# Tuning a helical minibinder against an NtrC family response regulator

The starting design is a 64-residue minibinder that lays two helices against its target, a DNA-binding response regulator of the NtrC family from Alphaproteobacteria. Every structure here is a prediction, and every verdict on binding is computed from those models rather than measured.

Target sequence: MIAIKGSCWMETSTIPFALVVDDDPIILMDACDILENVGFRCHSADDGDAAKEMLPGHADGITLLFSDVEMPGDTNGFALAHHVSTHWPWIEIVIASGNVKPAPGDMPEKATFIGKPFSAALVHEHLREKMPEGKKPEPLRKAV

Starting binder: PDREIELLQQIHAAWDEIKALRRQGPSGGIQRRIRELEALMVRLYIELKAYRAEQARRAARAAQ

Modelled complex:
Amino acid sequence: MIAIKGSCWMETSTIPFALVVDDDPIILMDACDILENVGFRCHSADDGDAAKEMLPGHADGITLLFSDVEMPGDTNGFALAHHVSTHWPWIEIVIASGNVKPAPGDMPEKATFIGKPFSAALVHEHLREKMPEGKKPEPLRKAV
Amino acid sequence: PDREIELLQQIHAAWDEIKALRRQGPSGGIQRRIRELEALMVRLYIELKAYRAEQARRAARAAQ
């Protein structure tokens, strides 16, 4: 057990989960690694249908959905984002998409967008800027 | 910064090629090419992680 200087000693129950969804196995692993390095624990799914199946049992601990758009099956990332925003409105939603920015209505109004390919620095800065302080893991929070 | 994106672009391209090969159905040649691309993706990811670790070390030294 390690206490972090300048912050409270924390039990694992205070560390938020992110749900990462991407059909590319390496990018899925990389996004999880990036998010774990900034303090999340991760659940992962390789398509939107799998994500929808796991969410009811895990949503209470999830504060972030980080999802690709183009995935096989019946649920793409935009459909997944709308589904999550309706059922679990506390989950912050980040959509990763290739060359084209989402059009109005493609995703929920509160969802935000990162372009692919995404660097670790891009993800870090986006989450620091867009996530509410109460939903961030400790390393993303501003030191006060 | 450009190197990280270049590695990610190569990983994405390899995955897209694997998906295209899978749509053609199995054959000995297709499966061999898929295995080569999977190995390439693993090597690229190892290189990506090494690159990020080096950038983190450089950032830590610059802050001293």
């Amino acid at each position: 057990m390690i206490a972090i200087k300048g912050s409270c000693w924390m039990e694992t129950s205070t560390i938020p989960f992110a749900l990462v969804v991407d059909d590319d196995p390496i990018i899925l692993m990389d996004a999880c690694d990036i998010l774990e390095n900034v303090g999340f624990r991760c659940h992962s799914a390789d398509d939107g249908d799998a994500a929808k199946e796991m969410l009811p049992g895990h949503a209470d601990g999830i504060t972030l959905l980080f999802s690709d758009v183009e995935m096989p099956g019946d649920t793409n990332g935009f459909a997944l984002a709308h589904h999550v925003s309706t059922h679990w409105p506390w989950i912050e939603i980040v959509i990763a998409s290739g060359n084209v920015k989402p059009a109005p209505g493609d995703m929920p109004e509160k969802a935000t967008f990162i372009g692919k390919p995404f660097s670790a620095a891009l993800v870090h800065e986006h989450l620091r800027e867009k996530m509410p302080e109460g939903k961030k893991p400790e390393p993303l929070r501003k030191a006060v | 910064p450009d190197r990280e994106i270049e590695l990610l672009q190569q990983i994405h391209a390899a995955w897209d090629e694997i998906k295209a090969l899978r749509r053609q159905g199995p054959s000995g040649g297709i499966q061999r090419r898929i295995r080569e691309l999977e190995a390439l993706m693993v090597r690229l990811y190892i290189e990506l992680k090494a690159y990020r670790a080096e950038q983190a070390r450089r950032a830590a030294r610059a802050a001293q």

On the binder's first helix, E4, I5 and L8 meet the target around P117 to A120. Further along, I11 rests on target I26 and I27, H12 on target I27 and K116, and W15 and K19 engage the area around target D23. From the second helix, M41, Y45 and R52 follow the target helix that carries I26, D30 and I34.

Each candidate makes one mutation in the binder and is compared with the reference, the best design up to that point.

## D2S

The first candidate, D2S, is predicted to bind better than the starting design. Position 2 lies in a loop at the binder's N-terminus, and neither side chain keeps a steady contact with the target, so the contacts don't explain the gain. S2 becomes part of the reference.

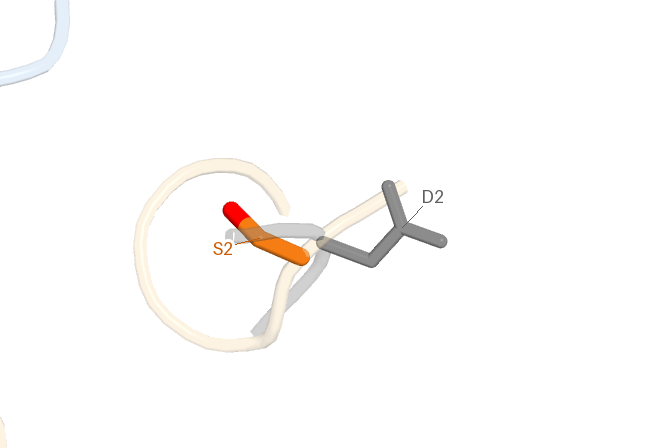
Binder mutation D2S, with the old side chain gray and the new one orange; target residues are blue in these close-ups, but none is near enough to appear here. In every panel, a dashed line is a polar contact in that particular model; the discussion ignores those that don't recur across predictions.

## I5L

With I5L, in the first helix, predicted affinity is lower. Isoleucine lies against target P117 and S119 in the current reference, and so does leucine. The two differ only in where they branch, so a subtle difference in fit may be responsible. I5 stays.

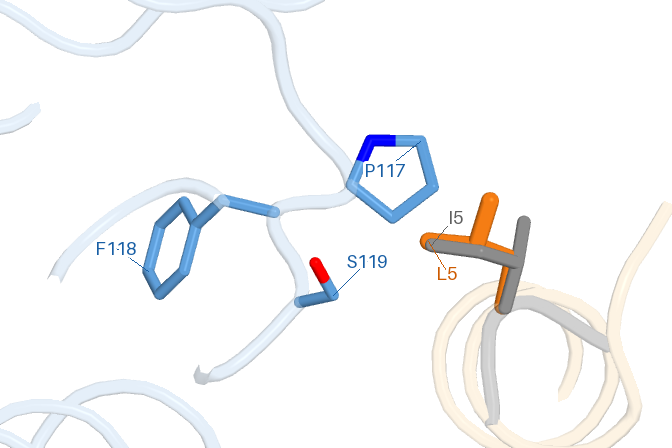
Binder mutation I5L beside target P117, F118 and S119.

## E4Q

E4Q is predicted to destabilize the complex considerably. The glutamate, near the start of the first helix, sits against target S119 and hydrogen bonds to the backbone of target A120. Glutamine preserves both interactions, which points to the missing charge: a carboxylate is generally a stronger acceptor for a backbone NH than a neutral amide is.

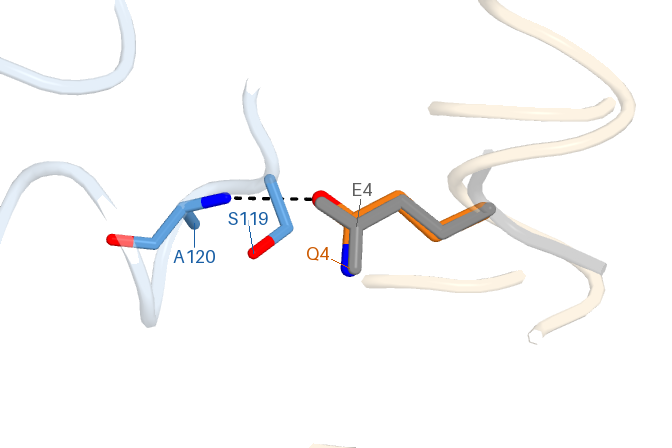
Binder mutation E4Q with target S119 and A120.

## E47Q

The same chemical swap in the second helix, E47Q, leaves predicted binding essentially unchanged. Neither residue holds a steady target contact, and the loss of binder I5's contact with target S119 has no evident cost. The reference keeps E47.

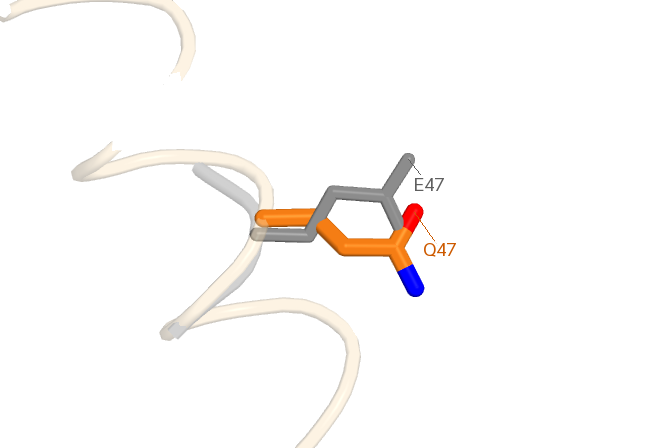
Binder mutation E47Q, with no target residue near enough to draw.

## E4D

E4D is strongly disfavored by the calculation. Aspartate keeps the charge but is one carbon shorter, and it only grazes target S119 and A120, without the backbone hydrogen bond. Binder I11 also loses its hold on target I27. Taken with E4Q, this suggests that the position needs both charge and reach.

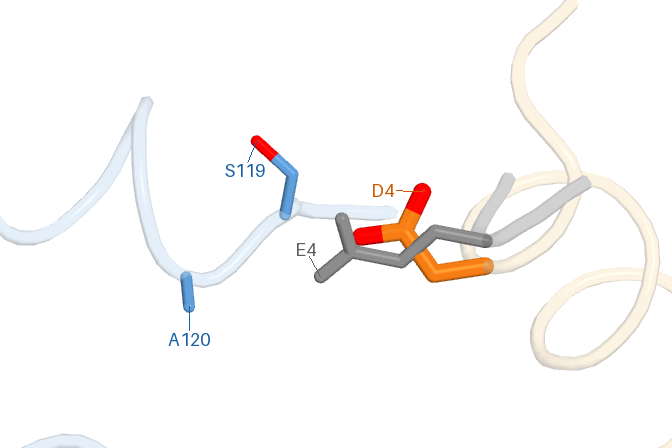
Binder mutation E4D next to target S119 and A120.

## M41G

Predicted binding is improved by M41G, in the second helix. Methionine presses against target I26, whereas glycine hardly reaches it. Giving up a hydrophobic contact for a residue that suits helices poorly would usually be a cost, but perhaps the methionine crowds I26, which binder I11 and Y45 also cover. G41 is carried forward.

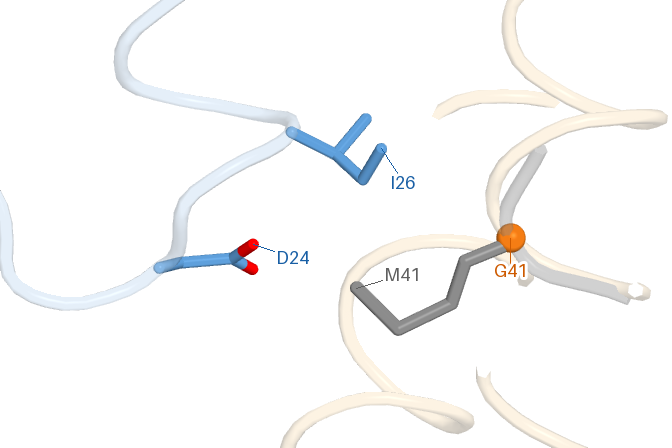
Binder mutation M41G near target D24 and I26.

## E4I

The E4I candidate is predicted to bind far worse. No reliable pose emerges, so its contacts can't be read. Isoleucine has no side-chain group that could replace glutamate's hydrogen bond to target A120, a likely reason for the drop.

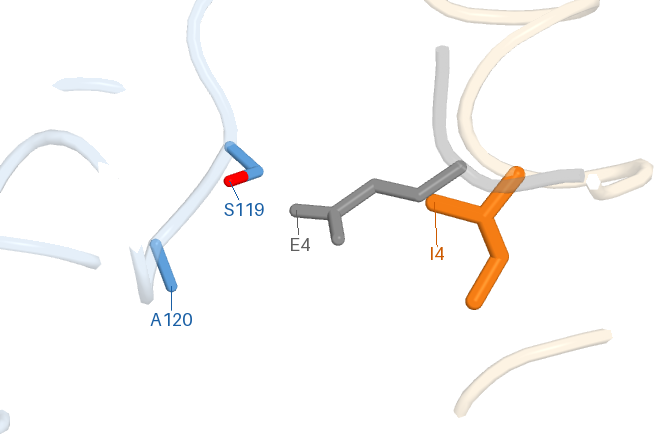
Binder mutation E4I, shown with target S119 and A120.

## E4V

For E4V, predicted affinity is also much lower, and the binder's placement is again uncertain. A smaller branched hydrophobe apparently does nothing to make up for the carboxylate at target S119 and A120. The reference retains E4.

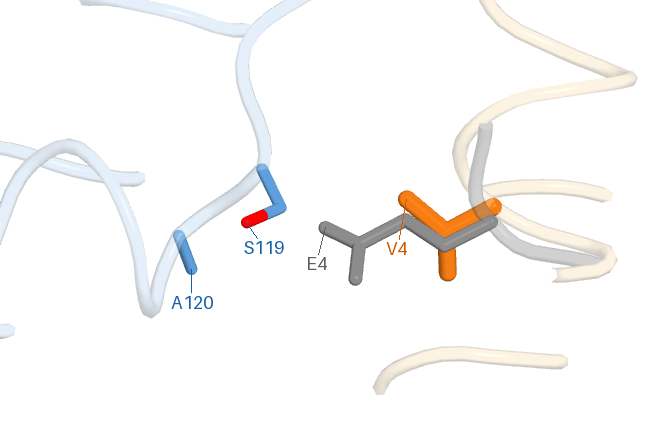
Binder mutation E4V alongside target S119 and A120.

## H12S

H12S, midway along the first helix, is predicted to stabilize the complex. In the reference, histidine leans on target I27, K116 and P117, while serine just brushes target D24 and I27. As at position 41, a smaller residue wins despite touching less, possibly because the ring is an awkward fit in this space. S12 joins the reference.

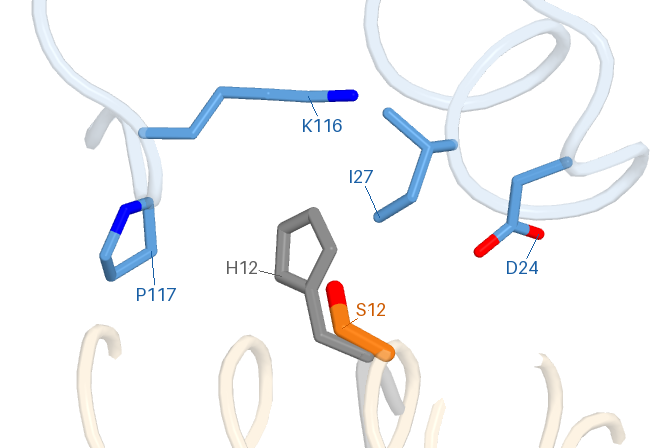
Binder mutation H12S among target D24, I27, K116 and P117.

## L48W

L48W sharply reduces predicted binding. The leucine, on the second helix, makes only slight contact with target D30, and with tryptophan the model finds no trustworthy pose. A large ring here may intrude between binder Y45 and R52, both of which engage D30.

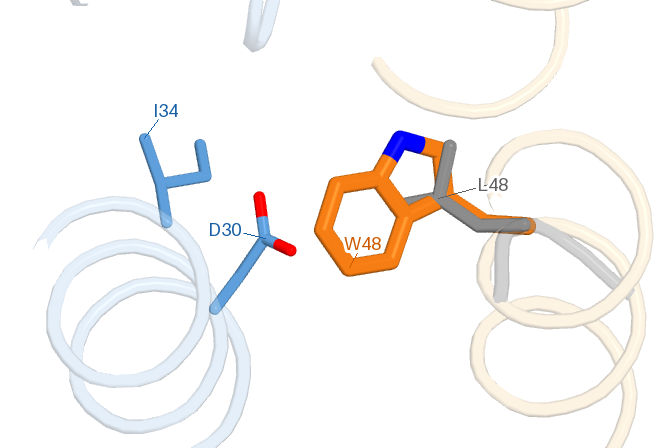
Binder mutation L48W, with the variant overlaid on the earlier design's pose, near target D30 and I34.

## S12R

S12R is disfavored by the calculation. Arginine trades serine's light touch on target D24 and I27 for glancing contacts with target G98, N99 and K116. It forms no salt bridge, and its bulk, or its positive charge near that lysine, could account for the decline. The reference keeps serine.

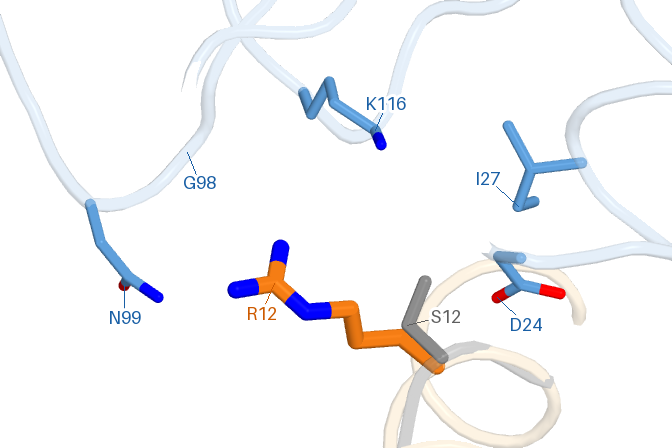
Binder mutation S12R with target D24, I27, G98, N99 and K116.

## S12T

With S12T, predicted affinity is about the same. Threonine skims target D24 and I27 just as serine does, consistent with a preference for small residues here. A salt bridge appears elsewhere, between binder K49 and target D33, but there is no net gain and the mutation is not kept.

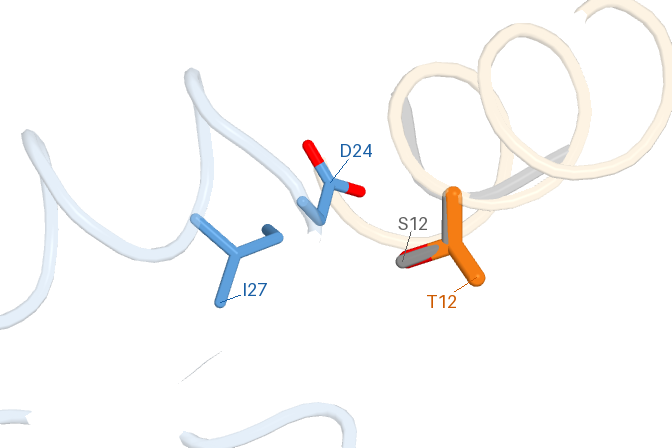
Binder mutation S12T beside target D24 and I27.

## E4A

E4A is predicted to destabilize the complex by a wide margin. Alanine has no lasting contact with the target, giving up both the packing on target S119 and the hydrogen bond to target A120. Since alanine suits helices and is too small to crowd anything, the loss probably reflects what glutamate itself supplies.

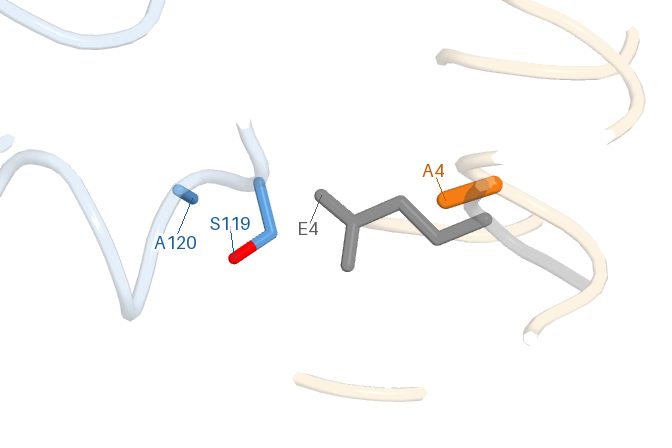
Binder mutation E4A near target S119 and A120.

## L48F

The L48F candidate is predicted to bind much worse. Like tryptophan, phenylalanine leaves the binder without a dependable pose. Leucine's faint contact with target D30 evidently need not mean spare room, and an aromatic ring may simply not fit beside that aspartate. L48 stays.

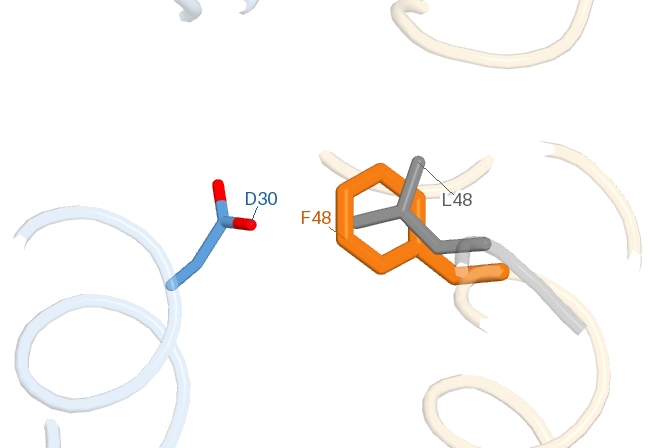
Binder mutation L48F next to target D30.

## L8I

The calculation is indifferent to L8I, in the first helix. Both side chains rest on target P117, and binder I5 regains its contact with target S119. This position seems less sensitive to branching than position 5, and the reference keeps leucine.

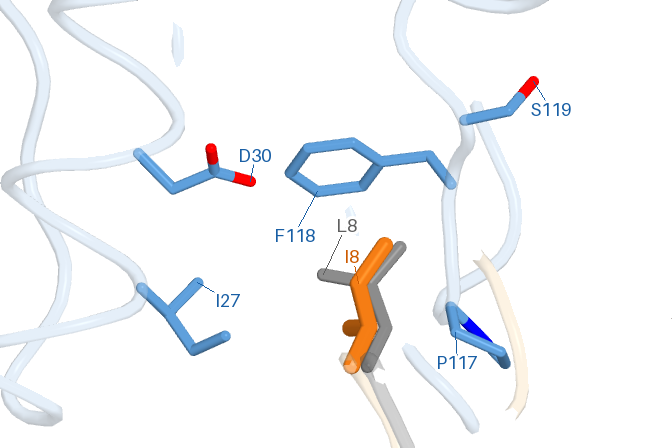
Binder mutation L8I with target I27, D30, P117, F118 and S119.

## Q10E

Predicted binding is effectively unchanged by Q10E. Although position 10 is on the first helix, neither residue engages the target steadily, so the added charge has no apparent partner there. Q10 is retained.

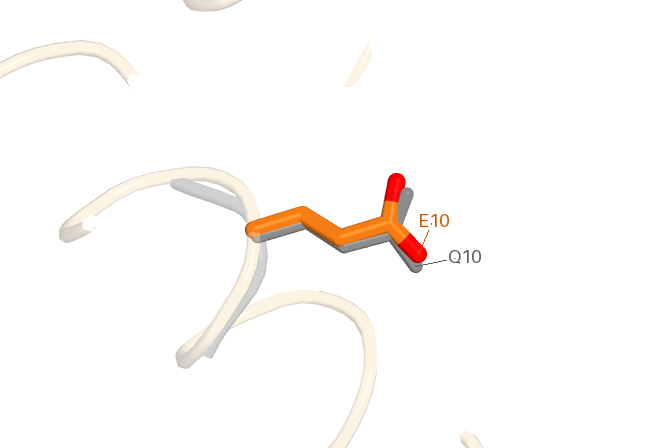
Binder mutation Q10E, with no target residue close enough to show.

## V42I

V42I, in the second helix, makes no real difference to predicted affinity. Valine only just reaches target I26, and isoleucine's extra carbon doesn't turn that into firm packing. The reference keeps V42.

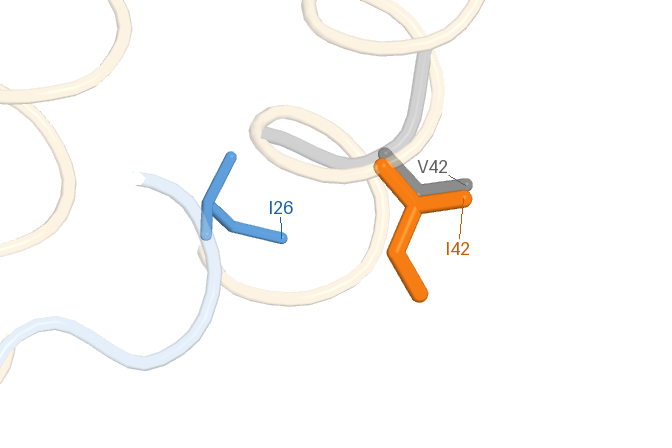
Binder mutation V42I near target I26.

## The final design

The best design combines D2S, M41G and H12S. It is predicted to bind far better than the start, and its interface is modelled with confidence.

Final binder: PSREIELLQQISAAWDEIKALRRQGPSGGIQRRIRELEALGVRLYIELKAYRAEQARRAARAAQ

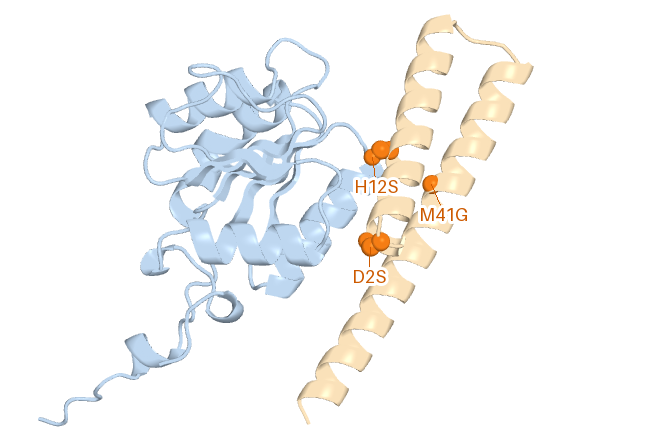
The whole final complex, with the target pale blue, the binder pale orange and the side chains that differ from the start as orange spheres.

## What this target wants from a binder

The predictions favor glutamate at binder position 4, with the length and charge to engage the backbone of target A120. Glutamine, aspartate, isoleucine, valine and alanine all fare far worse. Next to it, target P117 takes aliphatic side chains: isoleucine over leucine at binder position 5, and either at position 8.

The rest of the modelled interface rests on binder residues that no candidate changes, so their best identities remain untested. Hydrophobic I11 covers target I26 and I27. Aromatic W15 lies over target D23, D24 and P25 and hydrogen bonds to D23, while Y45 lies over target I26, M29 and D30. Positively charged K19 and R52 form salt bridges with target D23 and D30 respectively, and R52 also rests on target I34 and A120.

Around those anchors, the calculation favors little bulk: serine or threonine at binder position 12 and glycine over methionine at 41. Away from the interface, it prefers serine to aspartate at 2. It argues against histidine or arginine at 12 and, much more strongly, against phenylalanine or tryptophan at 48.